# Mutating a minibinder against a bacterial 4,5-dioxygenase

The target is a bacterial 4,5-dioxygenase.

Target sequence: MPSSPLPKRPTNDYDQYHAHVYFDADSVELASSICHQAGELFDIQVGRVHQKLVGPHPRWSCQLSFSKDQFDRLIPWLEENRNDLTVFVHALTGDDLADHTTHASWLGESVPLNLTVFGIEGAVAEEKVSS

Starting binder: QSLREQLEDLAARAAALFPKGAAEVLRNFREFIEAIFGGKSARQLAAALYRLEESLDEEAAKELARILRNNFDFLRRRLGDRSLEIIRNFIEAQ

Computed backbone of the complex, before any changes:
């Protein structure tokens, strides 16, 4: 990303988090291995390895659920072990839209989310261009 | 057994499978139940269902779909068309 700003980096400002490891058909085994290793190493909940689009995620994904007590060990580990996969990190504050926008951060390249589930425009791809 | 009771029973079973995430599972079920019974918008229902689906394993998600399918006439009398479409799409995806 030489000429554009780096994506917002995770900071430990909240109590509870999700991280979503994004992947595709060519990287599903890598993503599954990363998530299950994280589950064992940090004693965190690992979700399903979705081979379909779910919620706001524009890629296939697997969710890790963790707390502020695990953040400072998990996030550097994910950075070292994600290879070229994007990891989307967001807080859980009770405000879904804020959690996926202002309370969100990225490891690797960011991708536009489908925010229609949270009430933005109702059209999938057009939230990111509606402003 | 009412739809609410069926959802509460599933919530208890799903939470028992995930001791570390039990509080999140139970909260997500509560919010989904409130979205059905508490006059929430279709967007609030969609967000609640997304969060709930992400917190369930495959078997619990299929059981949720079965419960919703078996109670769809009740849901049709209670919810608007966009909310029904959201629930139908979830059912069909499982």
């Amino acid at each position: 990303m030489p000429s554009s700003p780096l994506p917002k980096r995770p900071t430990n400002d909240y109590d509870q988090y999700h991280a979503h490891v994004y992947f595709d058909a060519d990287s599903v085994e890598l993503a599954s291995s990363i998530c299950h290793q994280a589950g064992e190493l940090f004693d965190i909940q690992v979700g399903r390895v979705h081979q379909k689009l779910v919620g706001p995620h524009p890629r296939w994904s697997c969710q890790l659920s963790f707390s502020k007590d695990q953040f400072d060990r998990l996030i550097p580990w994910l950075e070292e072990n994600r290879n070229d996969l994007t990891v989307f990190v967001h807080a859980l504050t009770g405000d879904d839209l804020a959690d996926h926008t202002t309370h969100a951060s990225w490891l690797g390249e960011s991708v536009p989310l489908n925010l229609t589930v949270f009430g933005i425009e109702g059209a999938v791809a057009e939230e990111k261009v509606s402003s | 057994q009412s739809l609410r009771e069926q959802l509460e029973d599933l919530a208890a079973r799903a939470a028992a499978l995930f001791p570390k995430g039990a509080a999140e599972v139970l909260r997500n079920f509560r919010e989904f139940i409130e979205a059905i019974f508490g006059g929430k918008s279709a967007r609030q229902l969609a967000a609640a269902l997304y969060r709930l689906e992400e917190s369930l394993d495959e078997e619990a998600a299929k059981e949720l779909a079965r419960i919703l399918r078996n109670n769809f006439d009740f849901l049709r009398r209670r919810l608007g068309d966009r909310s029904l479409e959201i629930i139908r799409n979830f059912i069909e995806a499982q």

Every structure and every effect on binding described here is a computed prediction, not a measurement.

1. Serine in place of the binder's Glu24 is strongly disfavored by the calculation. Glu24, on helix 2, hydrogen-bonds to the target's His18, and with serine the model cannot place the binder reliably. Serine may be too short to reach the histidine. The starting design remains the running best.

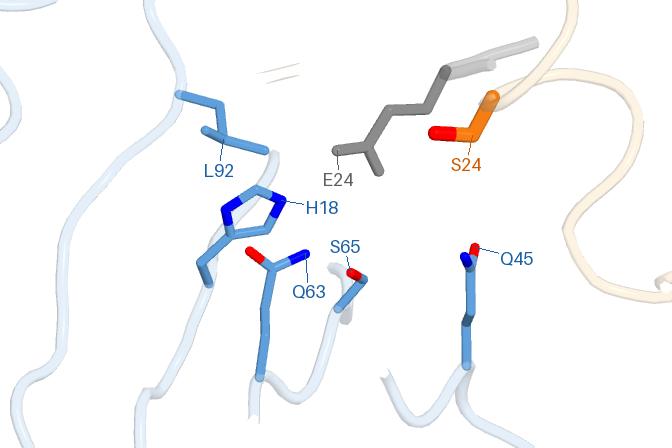
Serine (orange) in place of Glu24 (gray), with target residues including His18, Gln63 and Ser65 in blue. Here and below, any dashes link polar atoms that lie close in one sampled model; the description keeps to bonds found in a majority of the models.

2. Tryptophan in place of Glu24 makes the binder far less likely to bind, by the model. No dependable pose emerges. Tryptophan has ample size but lacks the carboxylate that meets the target's His18, which suggests that bulk cannot replace that polar contact. Glu24 stays.

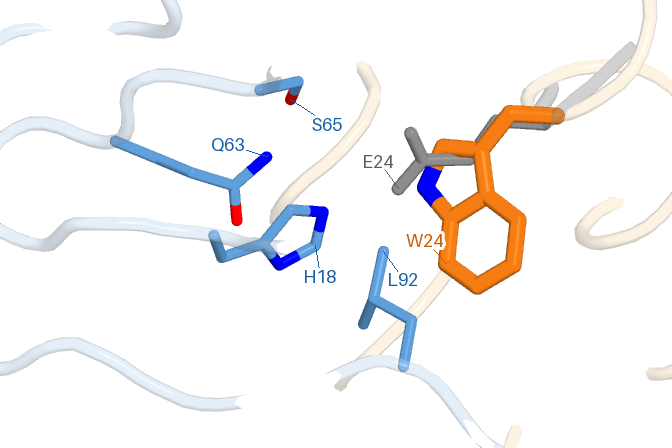
Tryptophan in place of Glu24, near the target's His18, Gln63, Ser65 and Leu92.

3. Asparagine in place of Arg51, on the binder's helix 3, is favored by the calculation. A salt bridge to the target's Asp96 becomes a hydrogen bond. Elsewhere, binder Tyr50 now rests against target His57, and binder Gln94 hydrogen-bonds to target Arg48. Removing the large guanidinium group may let the helix settle differently. This variant becomes the running best.

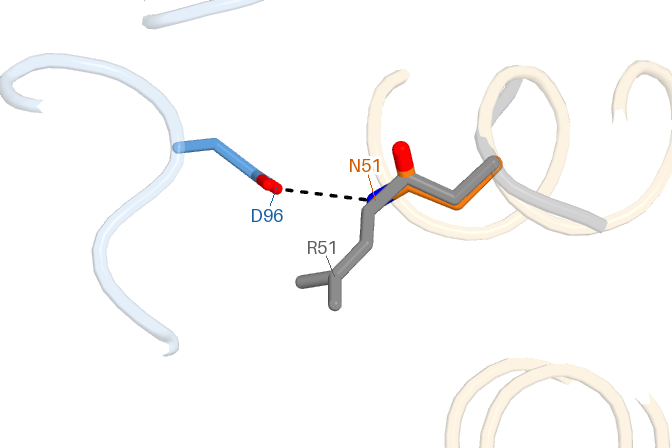
Asparagine in place of Arg51, beside the target's Asp96.

4. The calculation strongly disfavors serine in place of Glu24 together with isoleucine in place of Tyr50. The binder's Tyr50, on helix 3, lies against the target's Val54, Gly55, Pro56, His57 and Phe118 and hydrogen-bonds to His57. The variant has no reliable pose and is dropped. Serine was already damaging alone, so isoleucine's share is unknown.

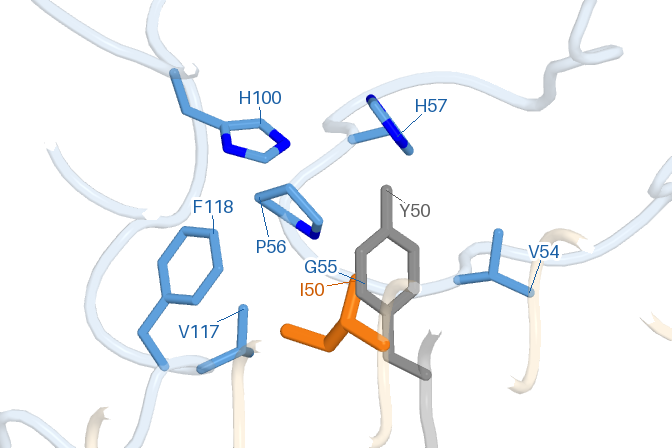
Isoleucine in place of Tyr50, near the target's Pro56, His57 and Phe118.

5. With alanine in place of Glu24 and asparagine in place of Gln94, the binder is much less likely to bind, by the model. The terminal asparagine keeps the hydrogen bond to target Arg48. Alanine, however, loses the bond to target His18, and binder Tyr50 slips off target Val54. Position 24 is the likelier cause, and neither mutation is kept.

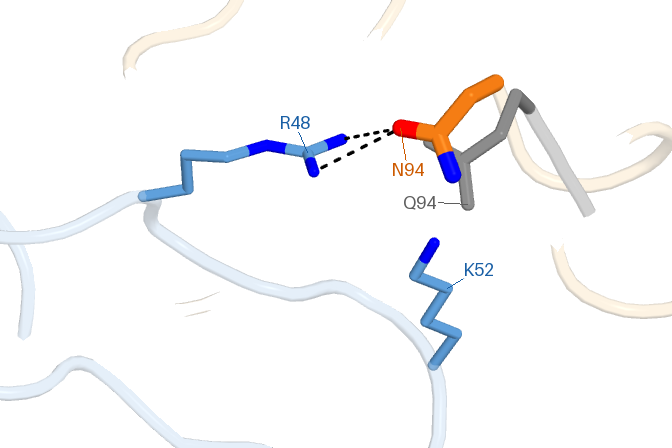
Asparagine in place of Gln94, beside the target's Arg48 and Lys52.

6. Arginine in place of Glu54, on the binder's helix 3, is heavily disfavored by the calculation. The glutamate hydrogen-bonds to the target's His50 and sits against its Val54 and Gln63. Arginine leaves the binder's placement uncertain, perhaps because a large positive group fits poorly into this histidine-rich site. The running best is unchanged.

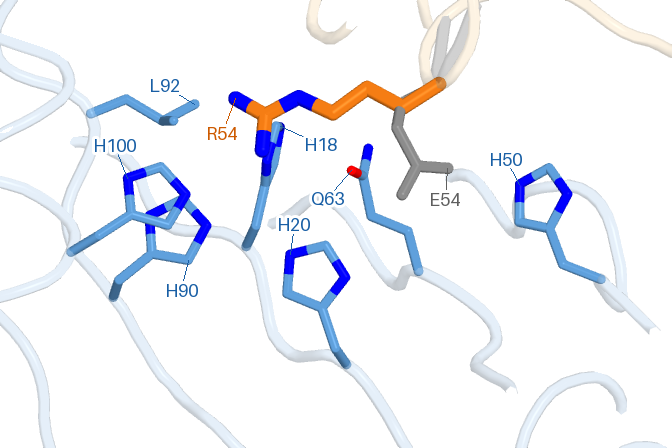
Arginine in place of Glu54, overlaid on the earlier design's pose near the target's His20, His50 and Gln63.

7. Serine in place of Phe18 and methionine in place of Tyr50 leave the binder far less likely to bind, by the model. Binder loop position 18 only grazes target Gln45 either way. Methionine touches the target's Gly55, Pro56, Val117 and Phe118 but gives up Val54 and His57, suggesting that tyrosine's ring and hydroxyl matter. New hydrogen bonds, from binder Glu24 to target Ser65 and from binder Arg43 to the backbone of target Phe118, do not compensate. The pair is discarded.

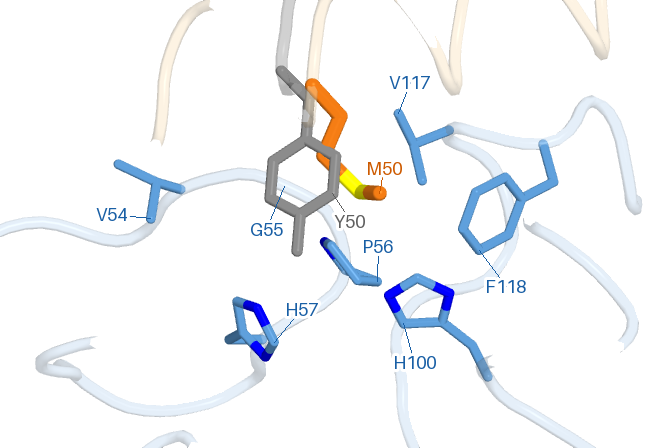
Methionine in place of Tyr50, near the target's Pro56, His57, Val117 and Phe118.

8. Tyrosine in place of Phe18, combined with arginine in place of Glu53, is strongly disfavored by the calculation. The binder's Glu53, on helix 3, forms salt bridges with the target's Arg48 and Lys52, whereas Phe18 hardly makes contact. The variant finds no settled pose and is dropped. Charge repulsion is a plausible cause, though the reversal is not tested alone.

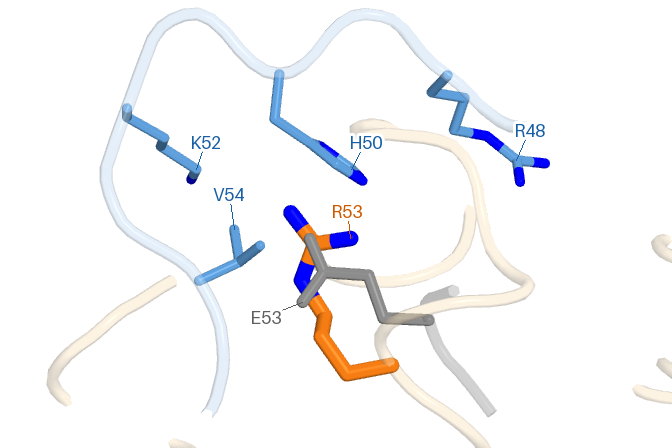
Arginine in place of Glu53, near the target's Arg48 and Lys52.

9. By the model, isoleucine in place of Lys20 with leucine in place of Tyr50 makes binding far less likely. Lys20, in a binder loop, pairs with the charge of target Asp43 and hydrogen-bonds to its backbone. Neither new side chain can form the polar bonds of the old one, which may explain why no clear pose is predicted. Both original residues stay.

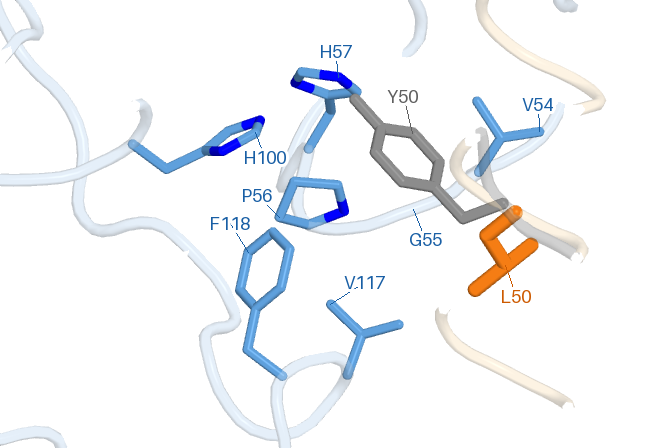
Leucine in place of Tyr50, near the target's Pro56, His57 and Phe118.

10. Aspartate in place of Glu24, with glycine in place of Ala61 on the binder's helix 4, is disfavored by the calculation. Aspartate keeps the charge but loses target His18, merely brushing the target's Gln45 and Ser65. Glycine gives up a faint contact with target Arg48, and binder Tyr50 leaves target Val54. Reach seems to matter at position 24, although glycine could also loosen its helix. Neither is kept.

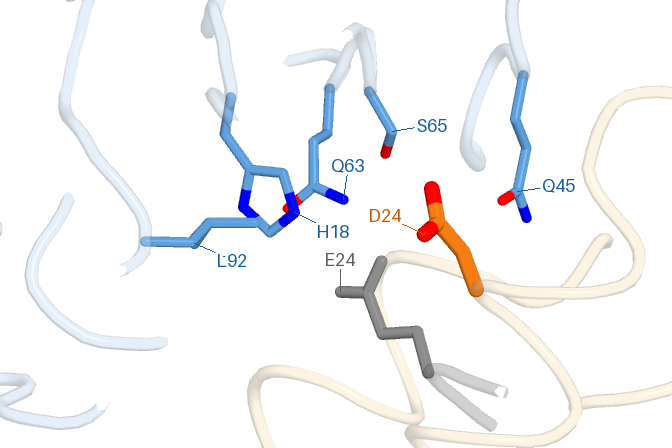
Aspartate in place of Glu24, near the target's His18, Gln45 and Ser65.

11. Arginine in place of Phe18 makes the binder less likely to bind, by the model. Where phenylalanine only skims target Gln45, arginine lies against it and hydrogen-bonds to the backbone of target Val46. These added contacts do not explain the decline. The running best stands.

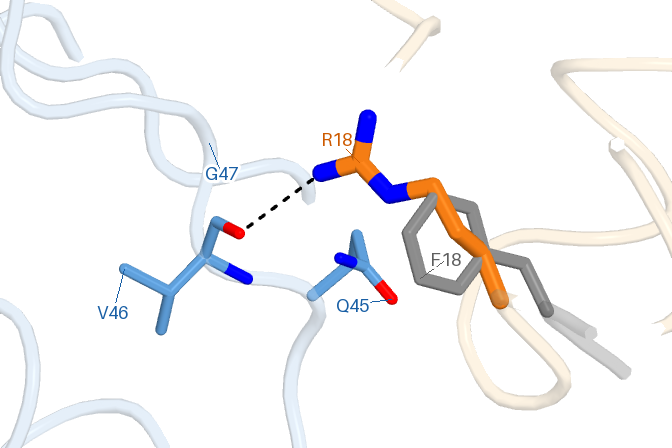
Arginine in place of Phe18, beside the target's Gln45, Val46 and Gly47.

12. The calculation heavily disfavors methionine in place of Glu24 plus tryptophan in place of Gln94. The original binder residues hydrogen-bond to the target's His18 and Arg48, respectively, and the variant cannot be positioned with confidence. Blame cannot be divided, but every variant lacking Glu24 has fared worse. The pair is set aside.

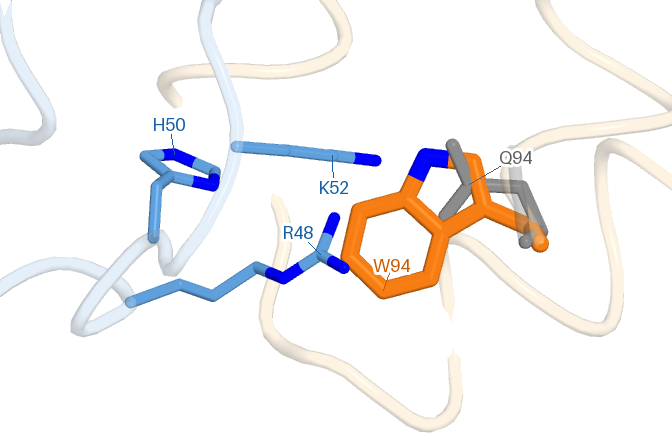
Tryptophan in place of Gln94, overlaid on the earlier design's pose near the target's Arg48, His50 and Lys52.

13. Aspartate in place of Leu56, in a binder loop, is strongly disfavored by the calculation. Leucine makes only glancing contact with target Arg48, which does not account for the loss of a reliable pose. It may instead support the binder's own fold, a role a charged residue would fill poorly. Leu56 stays.

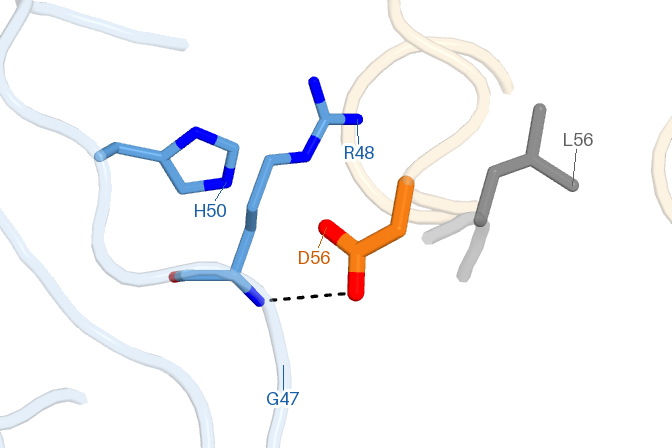
Aspartate in place of Leu56, near the target's Gly47, Arg48 and His50.

14. Methionine in place of Glu54 makes the binder far more likely to bind, by the model. The hydrogen bond to target His50 gives way to packing against it, while contact with the target's Val54 and Gln63 persists. Binder Tyr50 gains packing and a hydrogen bond with target His100, and binder Glu53 now touches target Val54. Since methionine outdoes both glutamate and arginine, this site appears to prefer a flexible, uncharged side chain. This is the new running best.

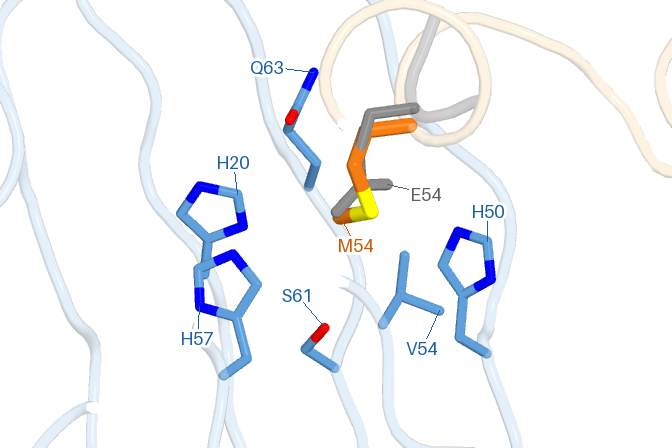
Methionine in place of Glu54, among the target's His50, Val54 and Gln63.

15. Glutamine in place of Arg43 and arginine in place of Ala61 are together strongly disfavored by the calculation. Binder Arg43, on helix 3, rests on target Gly119, while Ala61 sits at the fringe of target Arg48. The variant has no trustworthy pose and is dropped. Lost packing or a positive charge near Arg48 could be responsible.

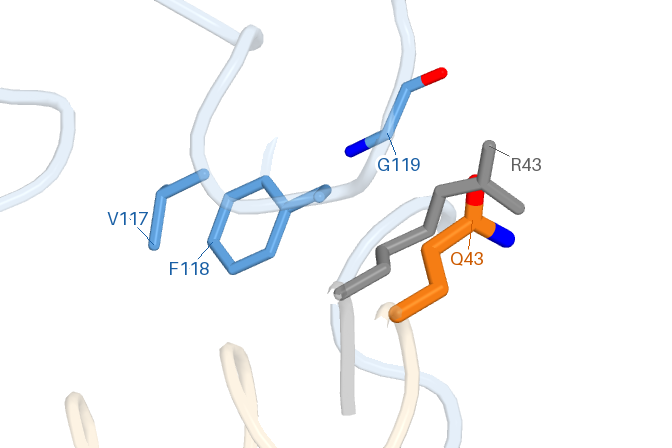
Glutamine in place of Arg43, near the target's Val117, Phe118 and Gly119.

16. With asparagine in place of Phe18 and histidine in place of Gly21, the binder is much less likely to bind, by the model. Phe18 leans on target Gln45 in the running best, but asparagine scarcely reaches it. Histidine adds packing with the target's Gln45 and Ser65, yet binder Tyr50 loses its hold on target His100. The altered loop may shift the whole binder. Neither mutation is retained.

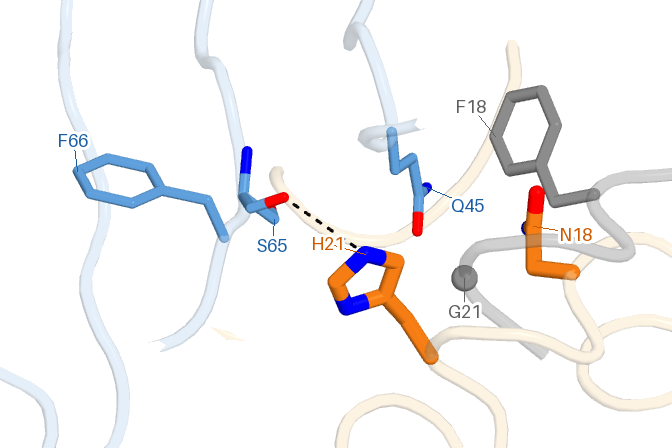
Histidine in place of Gly21 and asparagine in place of Phe18, near the target's Gln45, Ser65 and Phe66.

17. The calculation favors lysine in place of Asn51 together with glycine in place of Asp57. Lysine trades a hydrogen bond with target Asp96 for a salt bridge and packing, while binder loop position 57 remains marginal to target Arg48. Binder Glu58 loses its packing against Arg48, and binder Glu31 comes near the like charge of Asp96. Lysine may drive the gain, but it is not tested alone, and arginine's poorer showing here suggests that charge is not enough. Both mutations join the running best.

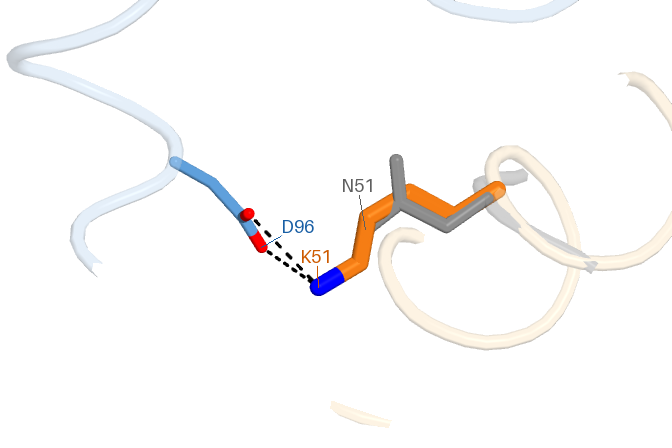
Lysine in place of Asn51, beside the target's Asp96.

18. Glutamine in place of Phe18 and valine in place of Ala47 make the binder more likely to bind, by the model. Glutamine maintains contact with target Gln45. On helix 3, alanine touches only target Phe118, whereas valine also reaches the target's Asp96 and Val117, although binder Tyr50 parts from Phe118. Fuller packing may help, but the two effects cannot be separated. Both are carried forward.

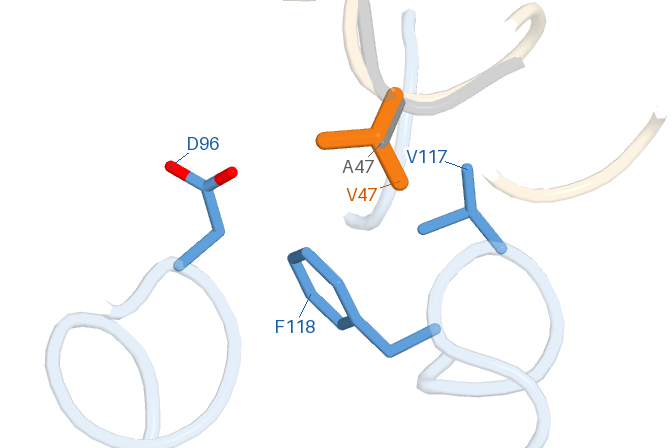
Valine in place of Ala47, near the target's Asp96, Val117 and Phe118.

19. Aspartate in place of Glu58, on the binder's helix 4, leaves predicted binding about the same. Glutamate hardly meets target Arg48, while aspartate lies against it in a salt bridge. The binder's Glu53 and Leu56 also gain polar bonds to Arg48. The extra contacts bring no clear computed benefit, so the running best keeps Glu58.

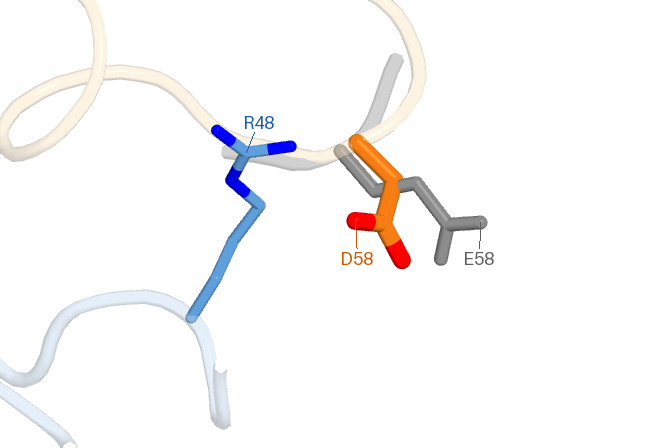
Aspartate in place of Glu58, beside the target's Arg48.

The best design overall comes from trial 18. It carries glutamine in place of Phe18, valine in place of Ala47, lysine in place of Arg51, methionine in place of Glu54 and glycine in place of Asp57. The calculation strongly favors it over the start and predicts its interface with confidence.

Final binder: QSLREQLEDLAARAAALQPKGAAEVLRNFREFIEAIFGGKSARQLAVALYKLEMSLGEEAAKELARILRNNFDFLRRRLGDRSLEIIRNFIEAQ

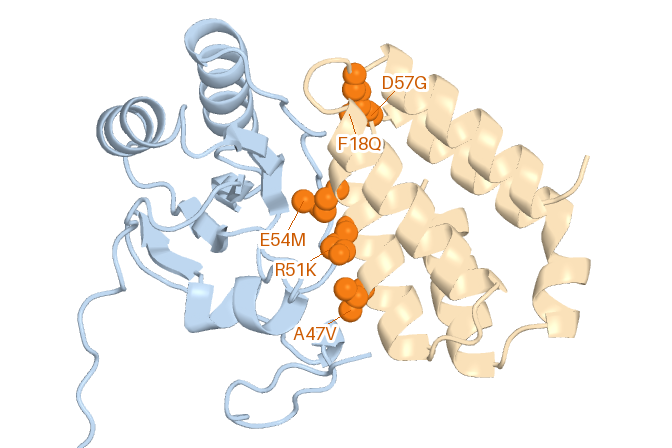
The final complex, with the target in pale blue, the binder in pale orange and side chains that differ from the start as orange spheres.

Against this target, the predictions favor a binder whose helix 3 carries much of the interface. They prefer methionine at position 54, against the target's His50, Val54 and Gln63, and tyrosine at 50, with its ring along the target's Val54 to His57 loop and hydrogen bonds to His57 and His100. On helix 2, they call for glutamate at 24, long enough to reach target His18.

Other preferences rest on paired mutations and are less certain: valine at binder position 47 by the target's Val117 and Phe118, and complementary charges, with binder Lys20, Lys51 and Glu53 facing target Asp43, Asp96 and Lys52, respectively. The predictions argue against replacing the binder's Glu24, placing arginine at 18 or 54, or putting aspartate at 56, and probably against removing the tyrosine at 50 or reversing the charge at 53. Extra polar contacts with the target's Arg48 do not by themselves improve predicted binding.